A phenylalanine on one strand of the target stands out in a site that also takes in a second phenylalanine, a short helix and several loops. The target is the molybdopterin synthase sulfur carrier subunit from an unclassified Sutterella, possibly one domain of it, and the binder is a 94-residue minibinder.

Target sequence: MKIEVKYFALLREAVAVDSETIELEAAAATVNDVREKLCEDPSRRTAFETVKRIRAAVNGEMAPMTAEVKDGDVVAFFPPVTGG

Starting binder sequence: SNRVTKEDVKKERKKLKKVVKKALKEEDLESFEEVVDKLGKAFEAAVLLYVRGDGPDYLKEIDKLYSKAQKIAKKGEYDKEFLKELLKVLEKYD

The two are predicted to dock like this:
């Protein structure tokens, strides 16, 4: 399946790209599986570890890391609202 | 459905504008921190709308301002020029 990933705010700055497309071989995946795939790249891993408690949305709706993703979905990652 | 609408984004922008004006008047760290919190909420609404294909120009501006606000807040500073910059952007999208 193909997933479009978008980054915002401090996370966008840490990753240094606005968006990217990734492929997952599984027929079923979660937001966490997307994150784990991205973090195979050491620079992405560092960005996700530096910007703690990252929030996610799937197709414009806030989603937990356990939320299901499907082929063609847009997953957004961004920092939490204030230390929150 | 908890889907964010254009009206939700506009409502959050109006709330943020009020808090910015308050912070410009009070000129203290507490009021600045309230701006940062409210800006974060306005930013989140803008992201959700943008991911669904709406509001790209507003999101691009608020995204940069939120990053800047978080850096200023980490330093524990009140920044009047930032508040003026933020207010100008909010008025542009009224």
């Amino acid at each position: 399946m193909k997933i479009e990933v978008k980054y915002f705010a401090l996370l966008r700055e840490a990753v240094a790209v606005d968006s990217e497309t990734i492929e997952l071989e599984a027929a079923a995946a979660t937001v966490n599986d997307v994150r784990e795939k991205l973090c195979e790249d050491p620079s992405r891993r560092t960005a996700f570890e530096t910007v703690k408690r990252i929030r996610a949305a799937v197709n414009g709706e806030m989603a937990p890391m356990t939320a299901e993703v499907k082929d063609g979905d847009v997953v957004a990652f961004f920092p939490p609202v204030t230390g929150g | 459905s908890n889907r964010v609408t254009k009206e939700d984004v506009k409502k959050e922008r109006k709330k943020l504008k009020k808090v910015v004006k308050k912070a410009l008047k009070e000129e203290d760290l507490e009021s600045f921190e309230e701006v940062v919190d409210k800006l974060g909420k306005a930013f989140e609404a803008a992201v959700l709308l943008y991911v669904r294909g709406d509001g790209p120009d507003y999101l691009k501006e608020i995204d940069k301002l939120y990053s800047k606000a978080q850096k200023i807040a980490k330093k524990g500073e009140y920044d009047k020029e930032f508040l003026k910059e933020l207010l100008k952007v909010l008025e542009k999208y009224d």

Every structure here, and every rise, fall or tie, is a computed estimate rather than a measurement. Each design makes replacements in the incumbent, the best binder so far, and is compared with it. Numbered positions always belong to the binder. At the start, its second and third helices lie against the target's F8 and the surrounding surface.

What happens with Y to F at position 66, in the third helix?

Prediction: Predicted affinity increases, and this design becomes the incumbent. The binder's Y66 made a hydrogen bond to the backbone of target P80. Phenylalanine lacks the hydroxyl and rests against target V81 instead, which the binder's F43 now also reaches. Nonpolar contact here seems to be worth more than the lost bond.

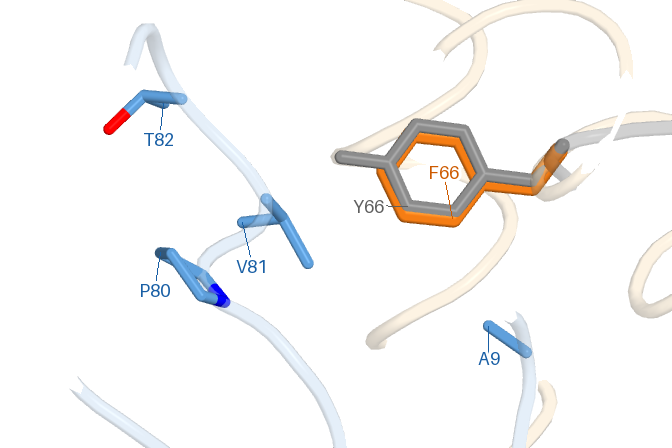
Y to F at position 66, with the old side chain gray, the new one orange, and target A9, P80, V81 and T82 blue. Throughout, dashed lines are the polar contacts of just the one model drawn; a bond that most other predictions lack is treated as absent in the text.

How does the binder fare with R to L at position 3, K to Y at position 41 and K to R at position 71?

Prediction: It is a better predicted binder, and all three replacements carry forward. Position 3, in a loop, gives up a salt bridge to target E61 and only grazes that region. Position 41, previously without steady contact, brushes target T82. Position 71 keeps its salt bridge to target E13 but leaves L10. These contacts do not explain the gain.

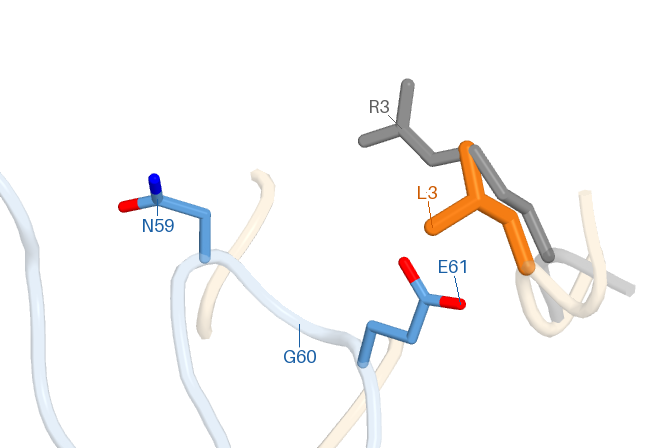
R to L at position 3, beside target N59, G60 and E61.

What follows from L to K at position 48 and D to E at position 63?

Prediction: The design is far less likely to bind, by the model, and the incumbent stays. No reliable bound arrangement emerges. The binder's L48 had covered target G60 and M62, while its D63 bonded to the A9 backbone and paired with R12. Adding charge to the first site or length to the second could be responsible.

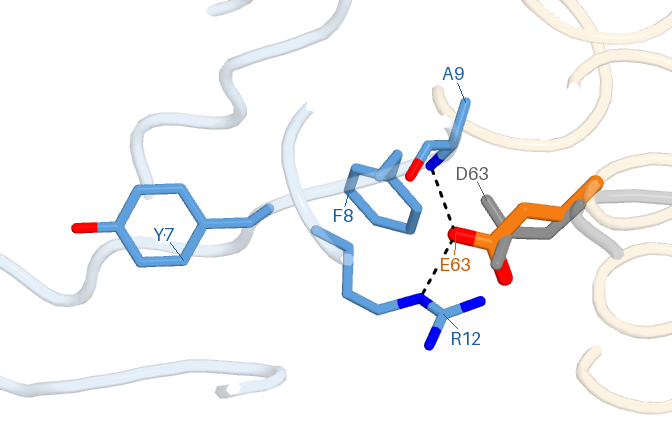
D to E at position 63, with target Y7, F8, A9 and R12.

What is the effect of F to H at position 43 and Q to M at position 70?

Prediction: By the model, this design is more likely to bind, and it takes over as incumbent. Methionine keeps glutamine's contact with target L10 and adds P79, a sensible match for a flexible nonpolar chain. Histidine only skims target F8, A9 and F78, where phenylalanine sat firmly. The binder's D63 gains contact with F8 and its S67 bonds to the A9 backbone, while its F66 leaves V81. Neither replacement can be credited alone.

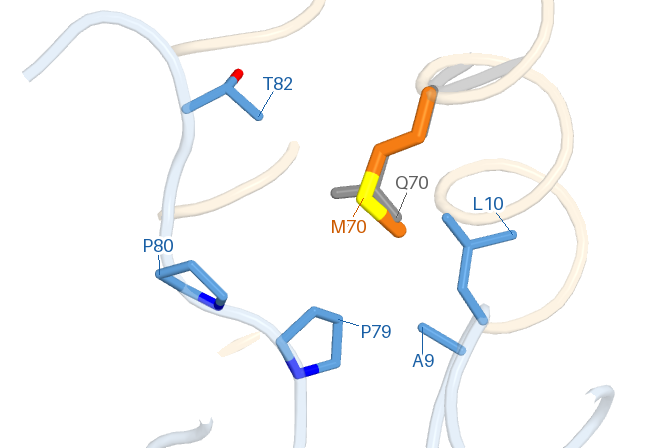
Q to M at position 70, near target A9, L10, P79, P80 and T82.

Where do L to Q at position 59 and E to A at position 61 leave the binder?

Prediction: Predicted affinity is about level, so neither is adopted. Glutamine lies against target F8 as leucine did, and position 61 has no lasting target contact in either form.

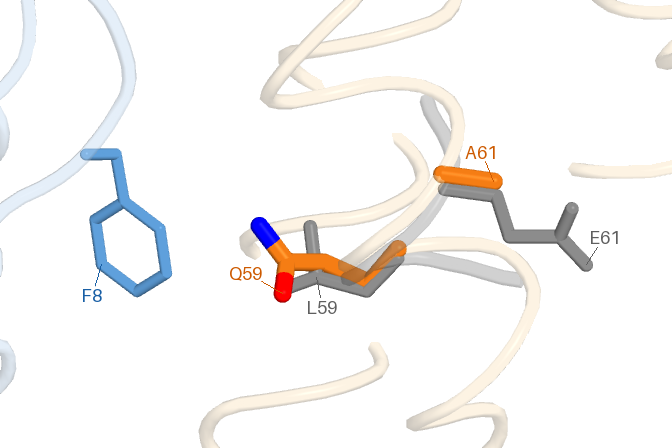
L to Q at position 59 and E to A at position 61, with target F8.

What comes of G to M at position 40 and E to R at position 44, both in the second helix?

Prediction: This is a poorer predicted binder, and it is set aside. Methionine leans on target V81, which glycine hardly reached, while the binder's Y41 loses the contact it has with V81 in the incumbent. Arginine still meets target M62, but puts positive charge beside R55 where glutamate formed a salt bridge. The binder's S67 also loses its bond to A9. Crowding or repulsion might contribute.

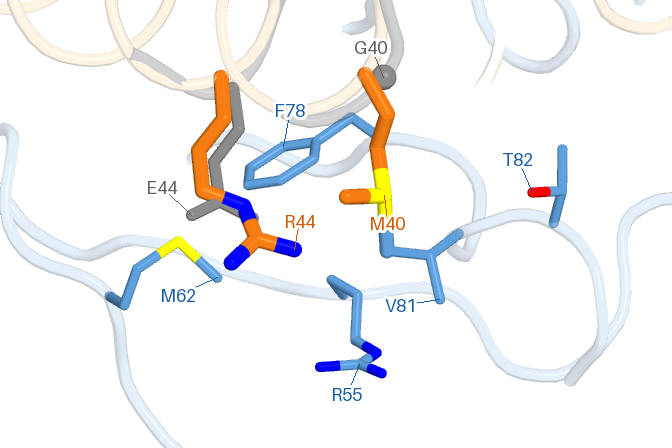
E to R at position 44 and G to M at position 40, with target R55, M62, F78, V81 and T82.

How do D to E at position 37, Y to K at position 41 and M to K at position 70 compare with the incumbent?

Prediction: The design is about as likely to bind, by the model, and the incumbent remains. The longer acid reaches target T82, and lysine at position 41 touches V81 as tyrosine did. Lysine at position 70 keeps target L10 and trades P79 for hydrogen bonds to the P80 and G83 backbone, perhaps an even exchange.

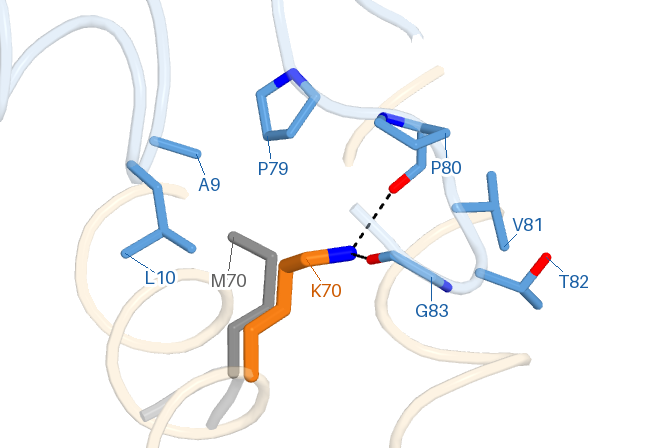
M to K at position 70, with target L10 and the stretch from P79 to G83.

What happens with G to L at position 40 and S to V at position 67?

Prediction: Predicted affinity decreases sharply, and both are dropped. The binder's S67 made hydrogen bonds to target E13 and the backbone of A9 and L10. Valine touches all three but has no hydroxyl, probably leaving polar groups unpartnered. Leucine adds contact with target V81, and the binder's M70 loses P79.

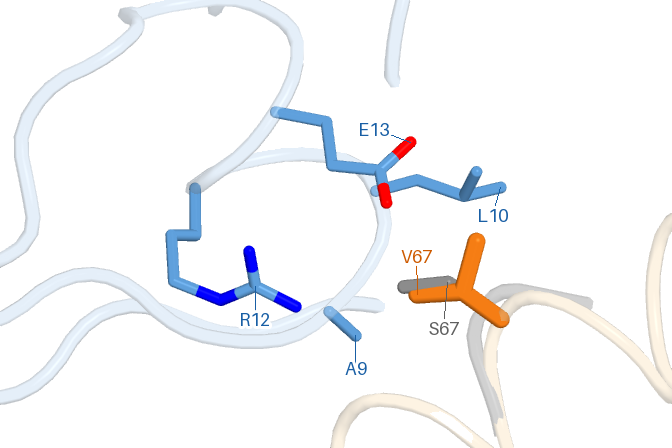
S to V at position 67, facing target A9, L10, R12 and E13.

What do H to N at position 43 and L to F at position 48 do?

Prediction: They make a much poorer predicted binder and are not kept. Histidine's contacts were light, while leucine sat against target G60 and M62. A bulky ring may fit badly there, but without a dependable modelled complex the cause stays uncertain.

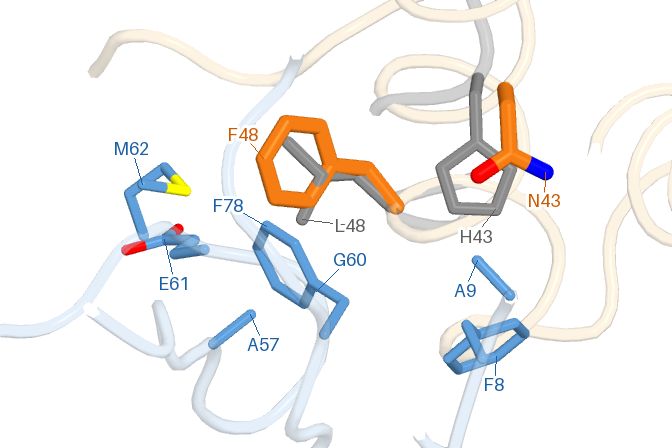
L to F at position 48 and H to N at position 43, with target F8, A9, G60, M62 and F78.

What results from Y to F at position 41, E to A at position 44 and Y to F at position 50?

Prediction: Predicted affinity decreases, so the incumbent holds. The two rings keep their respective contacts with target V81 and F8. Alanine gives up the R55 salt bridge and the M62 contact, merely brushing F78, and the binder's V51 slips off F8. The shortened side chain is a plausible cause, though it is not tested alone.

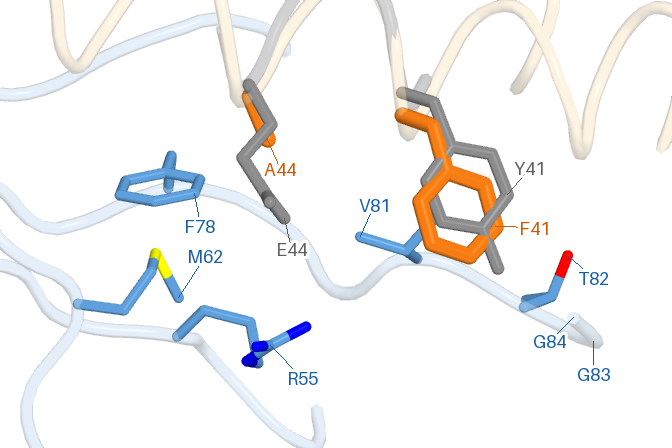
E to A at position 44 and Y to F at position 41, with target R55, M62, F78 and V81.

How does the binder respond to L to F at position 48 with L to V at position 59?

Prediction: It is much less likely to bind, by the model, and neither replacement stays. Phenylalanine adds target A57 and F78 to leucine's contacts, but the binder's V47 loses F78 and its V51 loses F8. The shorter valine at position 59 scarcely reaches F8. The large ring may gain its contacts at its neighbors' expense.

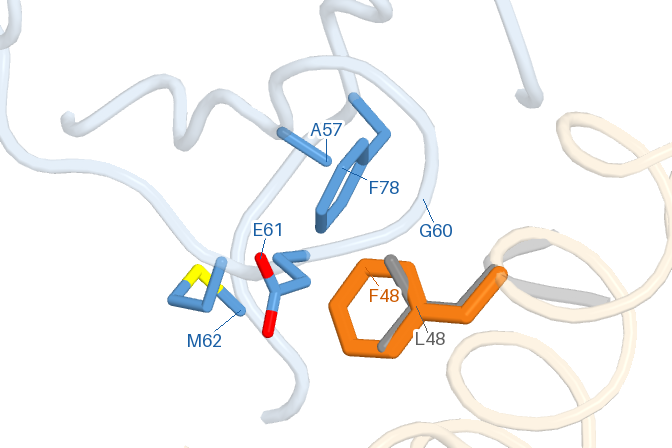
L to F at position 48, among target A57, G60, E61, M62 and F78.

What is the effect of E to L at position 44, S to D at position 67 and R to V at position 71?

Prediction: A far poorer predicted binder results, and the incumbent stands. Leucine meets target F78 and V81, but the salt bridges to R55 and E13 both disappear. Aspartate keeps a bond to the target's L10 backbone while bringing negative charge near E13, which likely repels it. The binder's M70 also loses L10 and P79.

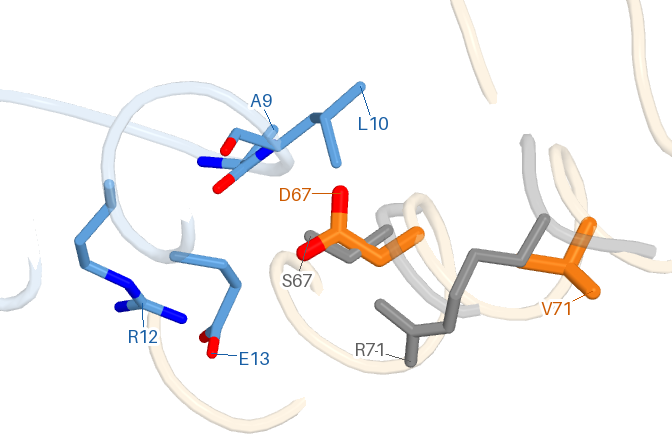
S to D at position 67 and R to V at position 71, with target A9, L10, R12 and E13.

What follows from E to I at position 44 and S to G at position 67?

Prediction: There is a large decrease in predicted affinity, and the design is discarded. Isoleucine exchanges target R55 and M62 for V81, and the binder's V51 leaves F8. Glycine loses all of serine's hydrogen bonds and may also loosen the helix.

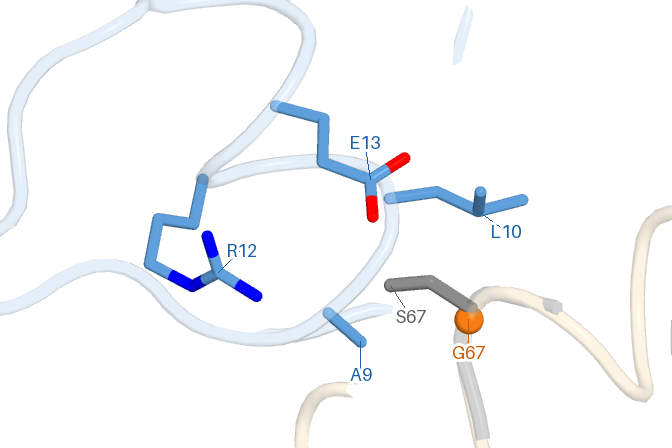
S to G at position 67, near target A9, L10, R12 and E13.

What comes of L to K at position 48, L to K at position 59 and K to V at position 64?

Prediction: By the model, binding is far less likely, so none carries forward. Position 48 keeps target M62 but loses G60, as does the binder's R52 lose G60. Position 59 comes away from target F8, and position 64 only grazes R12 either way. The lysines appear to be poor substitutes on these uncharged surfaces.

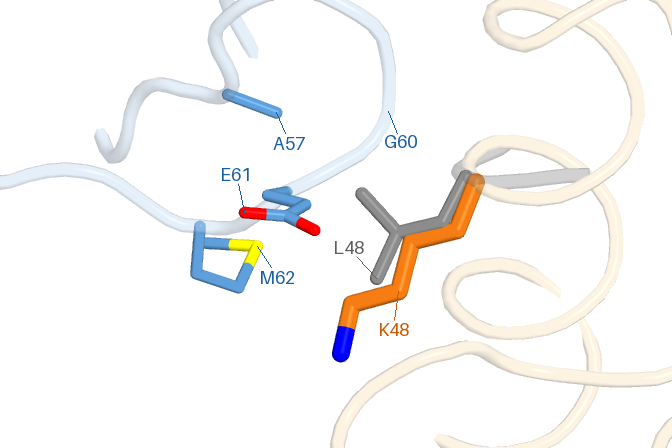
L to K at position 48, with target A57, G60, E61 and M62.

What does L to Q at position 59 do by itself?

Prediction: Predicted affinity is essentially unchanged, and leucine is retained. Both side chains rest on target F8, suggesting that this position accepts a neutral polar residue that keeps the contact.

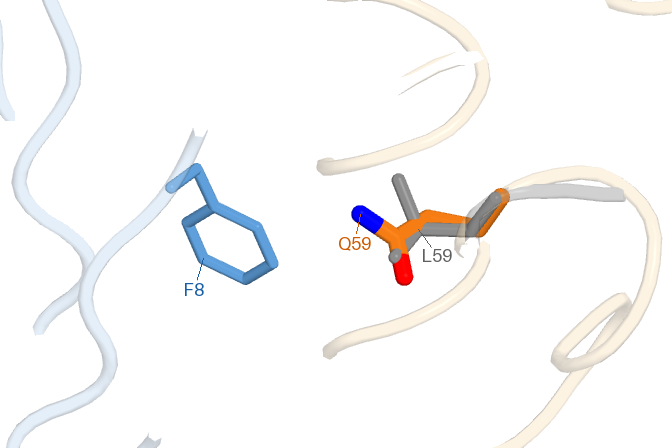
L to Q at position 59, beside target F8.

How does the binder fare with D to P at position 37, L to V at position 48 and R to E at position 52?

Prediction: It is a much poorer predicted binder, leaving the incumbent in place. Valine still touches target G60 and M62, position 52 shifts from G60 to N59, and position 37 stays marginal near V81. Such modest contact changes explain little, although proline could disturb the second helix.

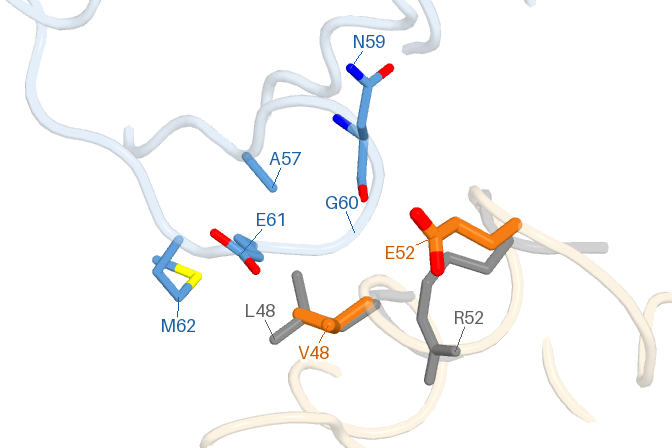
L to V at position 48 and R to E at position 52, with target A57, N59, G60, E61 and M62.

What happens with L to E at position 48 and M to V at position 70?

Prediction: Predicted affinity decreases steeply, and both are rejected. Glutamate keeps target M62 but loses G60, and its charge may sit badly near target E61. Valine holds L10 but falls short of P79. The binder's R52 gains a bond to the G60 backbone, while its S67 loses hold of A9.

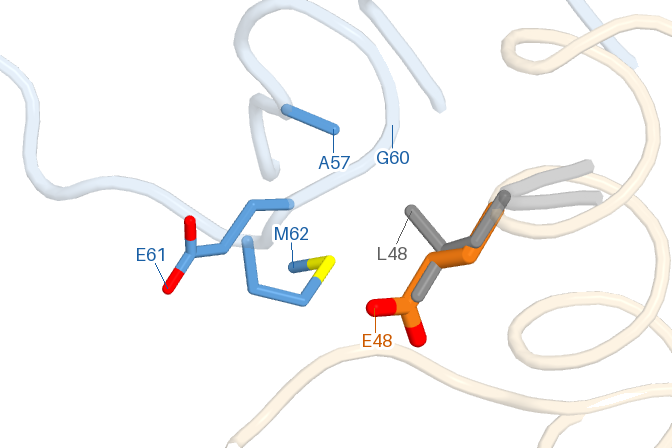
L to E at position 48, near target A57, G60, E61 and M62.

Where do L to R at position 3 and E to R at position 44 leave the design?

Prediction: It is a comparable predicted binder, and the incumbent is kept. Position 3 regains its salt bridge to target E61. Position 44 faces the like charge of target R55, but touches M62 and now F78, and the binder's R52 bonds to the G60 backbone. These gains may offset the lost R55 pairing, which is evidently not indispensable in the model.

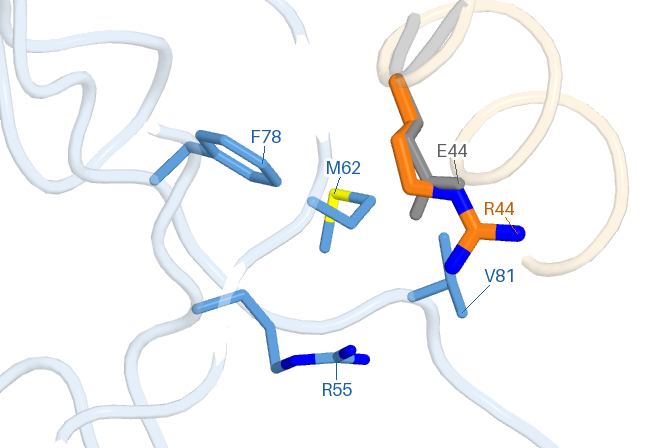
E to R at position 44, with target R55, M62, F78 and V81.

What results from D to Q at position 37 and D to W at position 63?

Prediction: The design is far less likely to bind, by the model, and is not adopted. Position 37 still only skims target V81 and T82. Tryptophan lies across target A9, R12 and E13, giving up aspartate's F8 contact, its bond to the A9 backbone and its salt bridge to R12. Those losses are the likelier explanation.

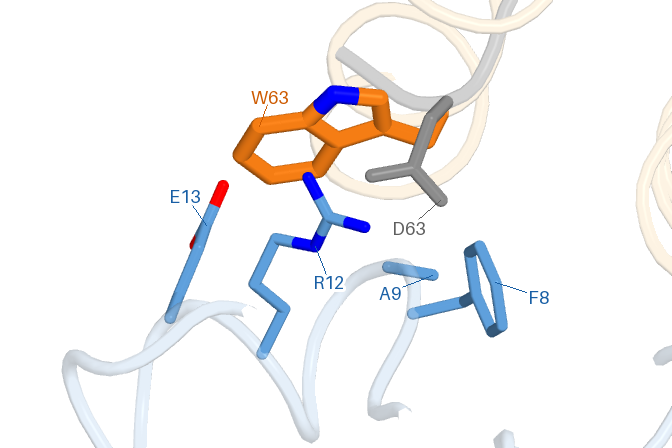
D to W at position 63, with target F8, A9, R12 and E13.

The best design overall is the incumbent carrying L3, Y41, H43, F66, M70 and R71. It is a far better predicted binder than the start, with a confidently modelled interface.

Final binder sequence: SNLVTKEDVKKERKKLKKVVKKALKEEDLESFEEVVDKLGYAHEAAVLLYVRGDGPDYLKEIDKLFSKAMRIAKKGEYDKEFLKELLKVLEKYD

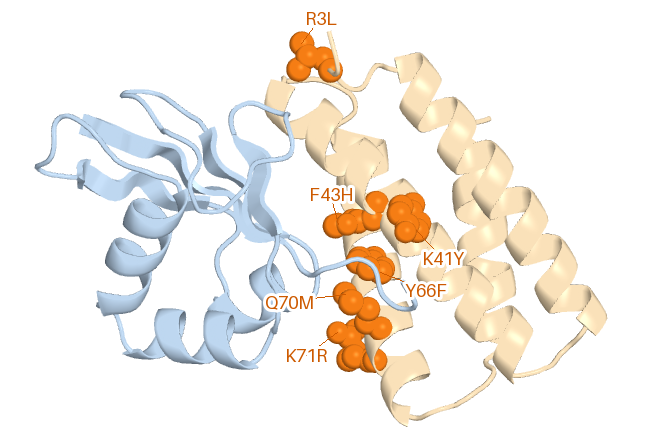
The final complex, with the target pale blue, the binder pale orange and the side chains that differ from the start as orange spheres.

The predictions favor a mostly nonpolar cover for target F8 and F78, supplied by binder V47, Y50, V51 and L59, with glutamine tolerated at position 59. They favor leucine at position 48, against target G60 and M62. Every design with a charged, larger or smaller residue there fares much worse, though always alongside other replacements.

On the polar side, they favor aspartate at position 63 for target R12 and the A9 backbone, serine at position 67 for E13 and the A9 and L10 backbone, and a positive side chain at position 71 for E13. Glutamate at position 44 suits target R55, although arginine can be accommodated in one combination. Near the target's P79 to V81 loop, they favor phenylalanine over tyrosine at position 66 and a long side chain at position 70 that also reaches L10.

The predictions argue against extra bulk at positions 40 and 63, loss of the hydroxyl at position 67, and purely nonpolar residues at position 44. These cautions all rest on combined replacements, so each is an inference about what the model prefers.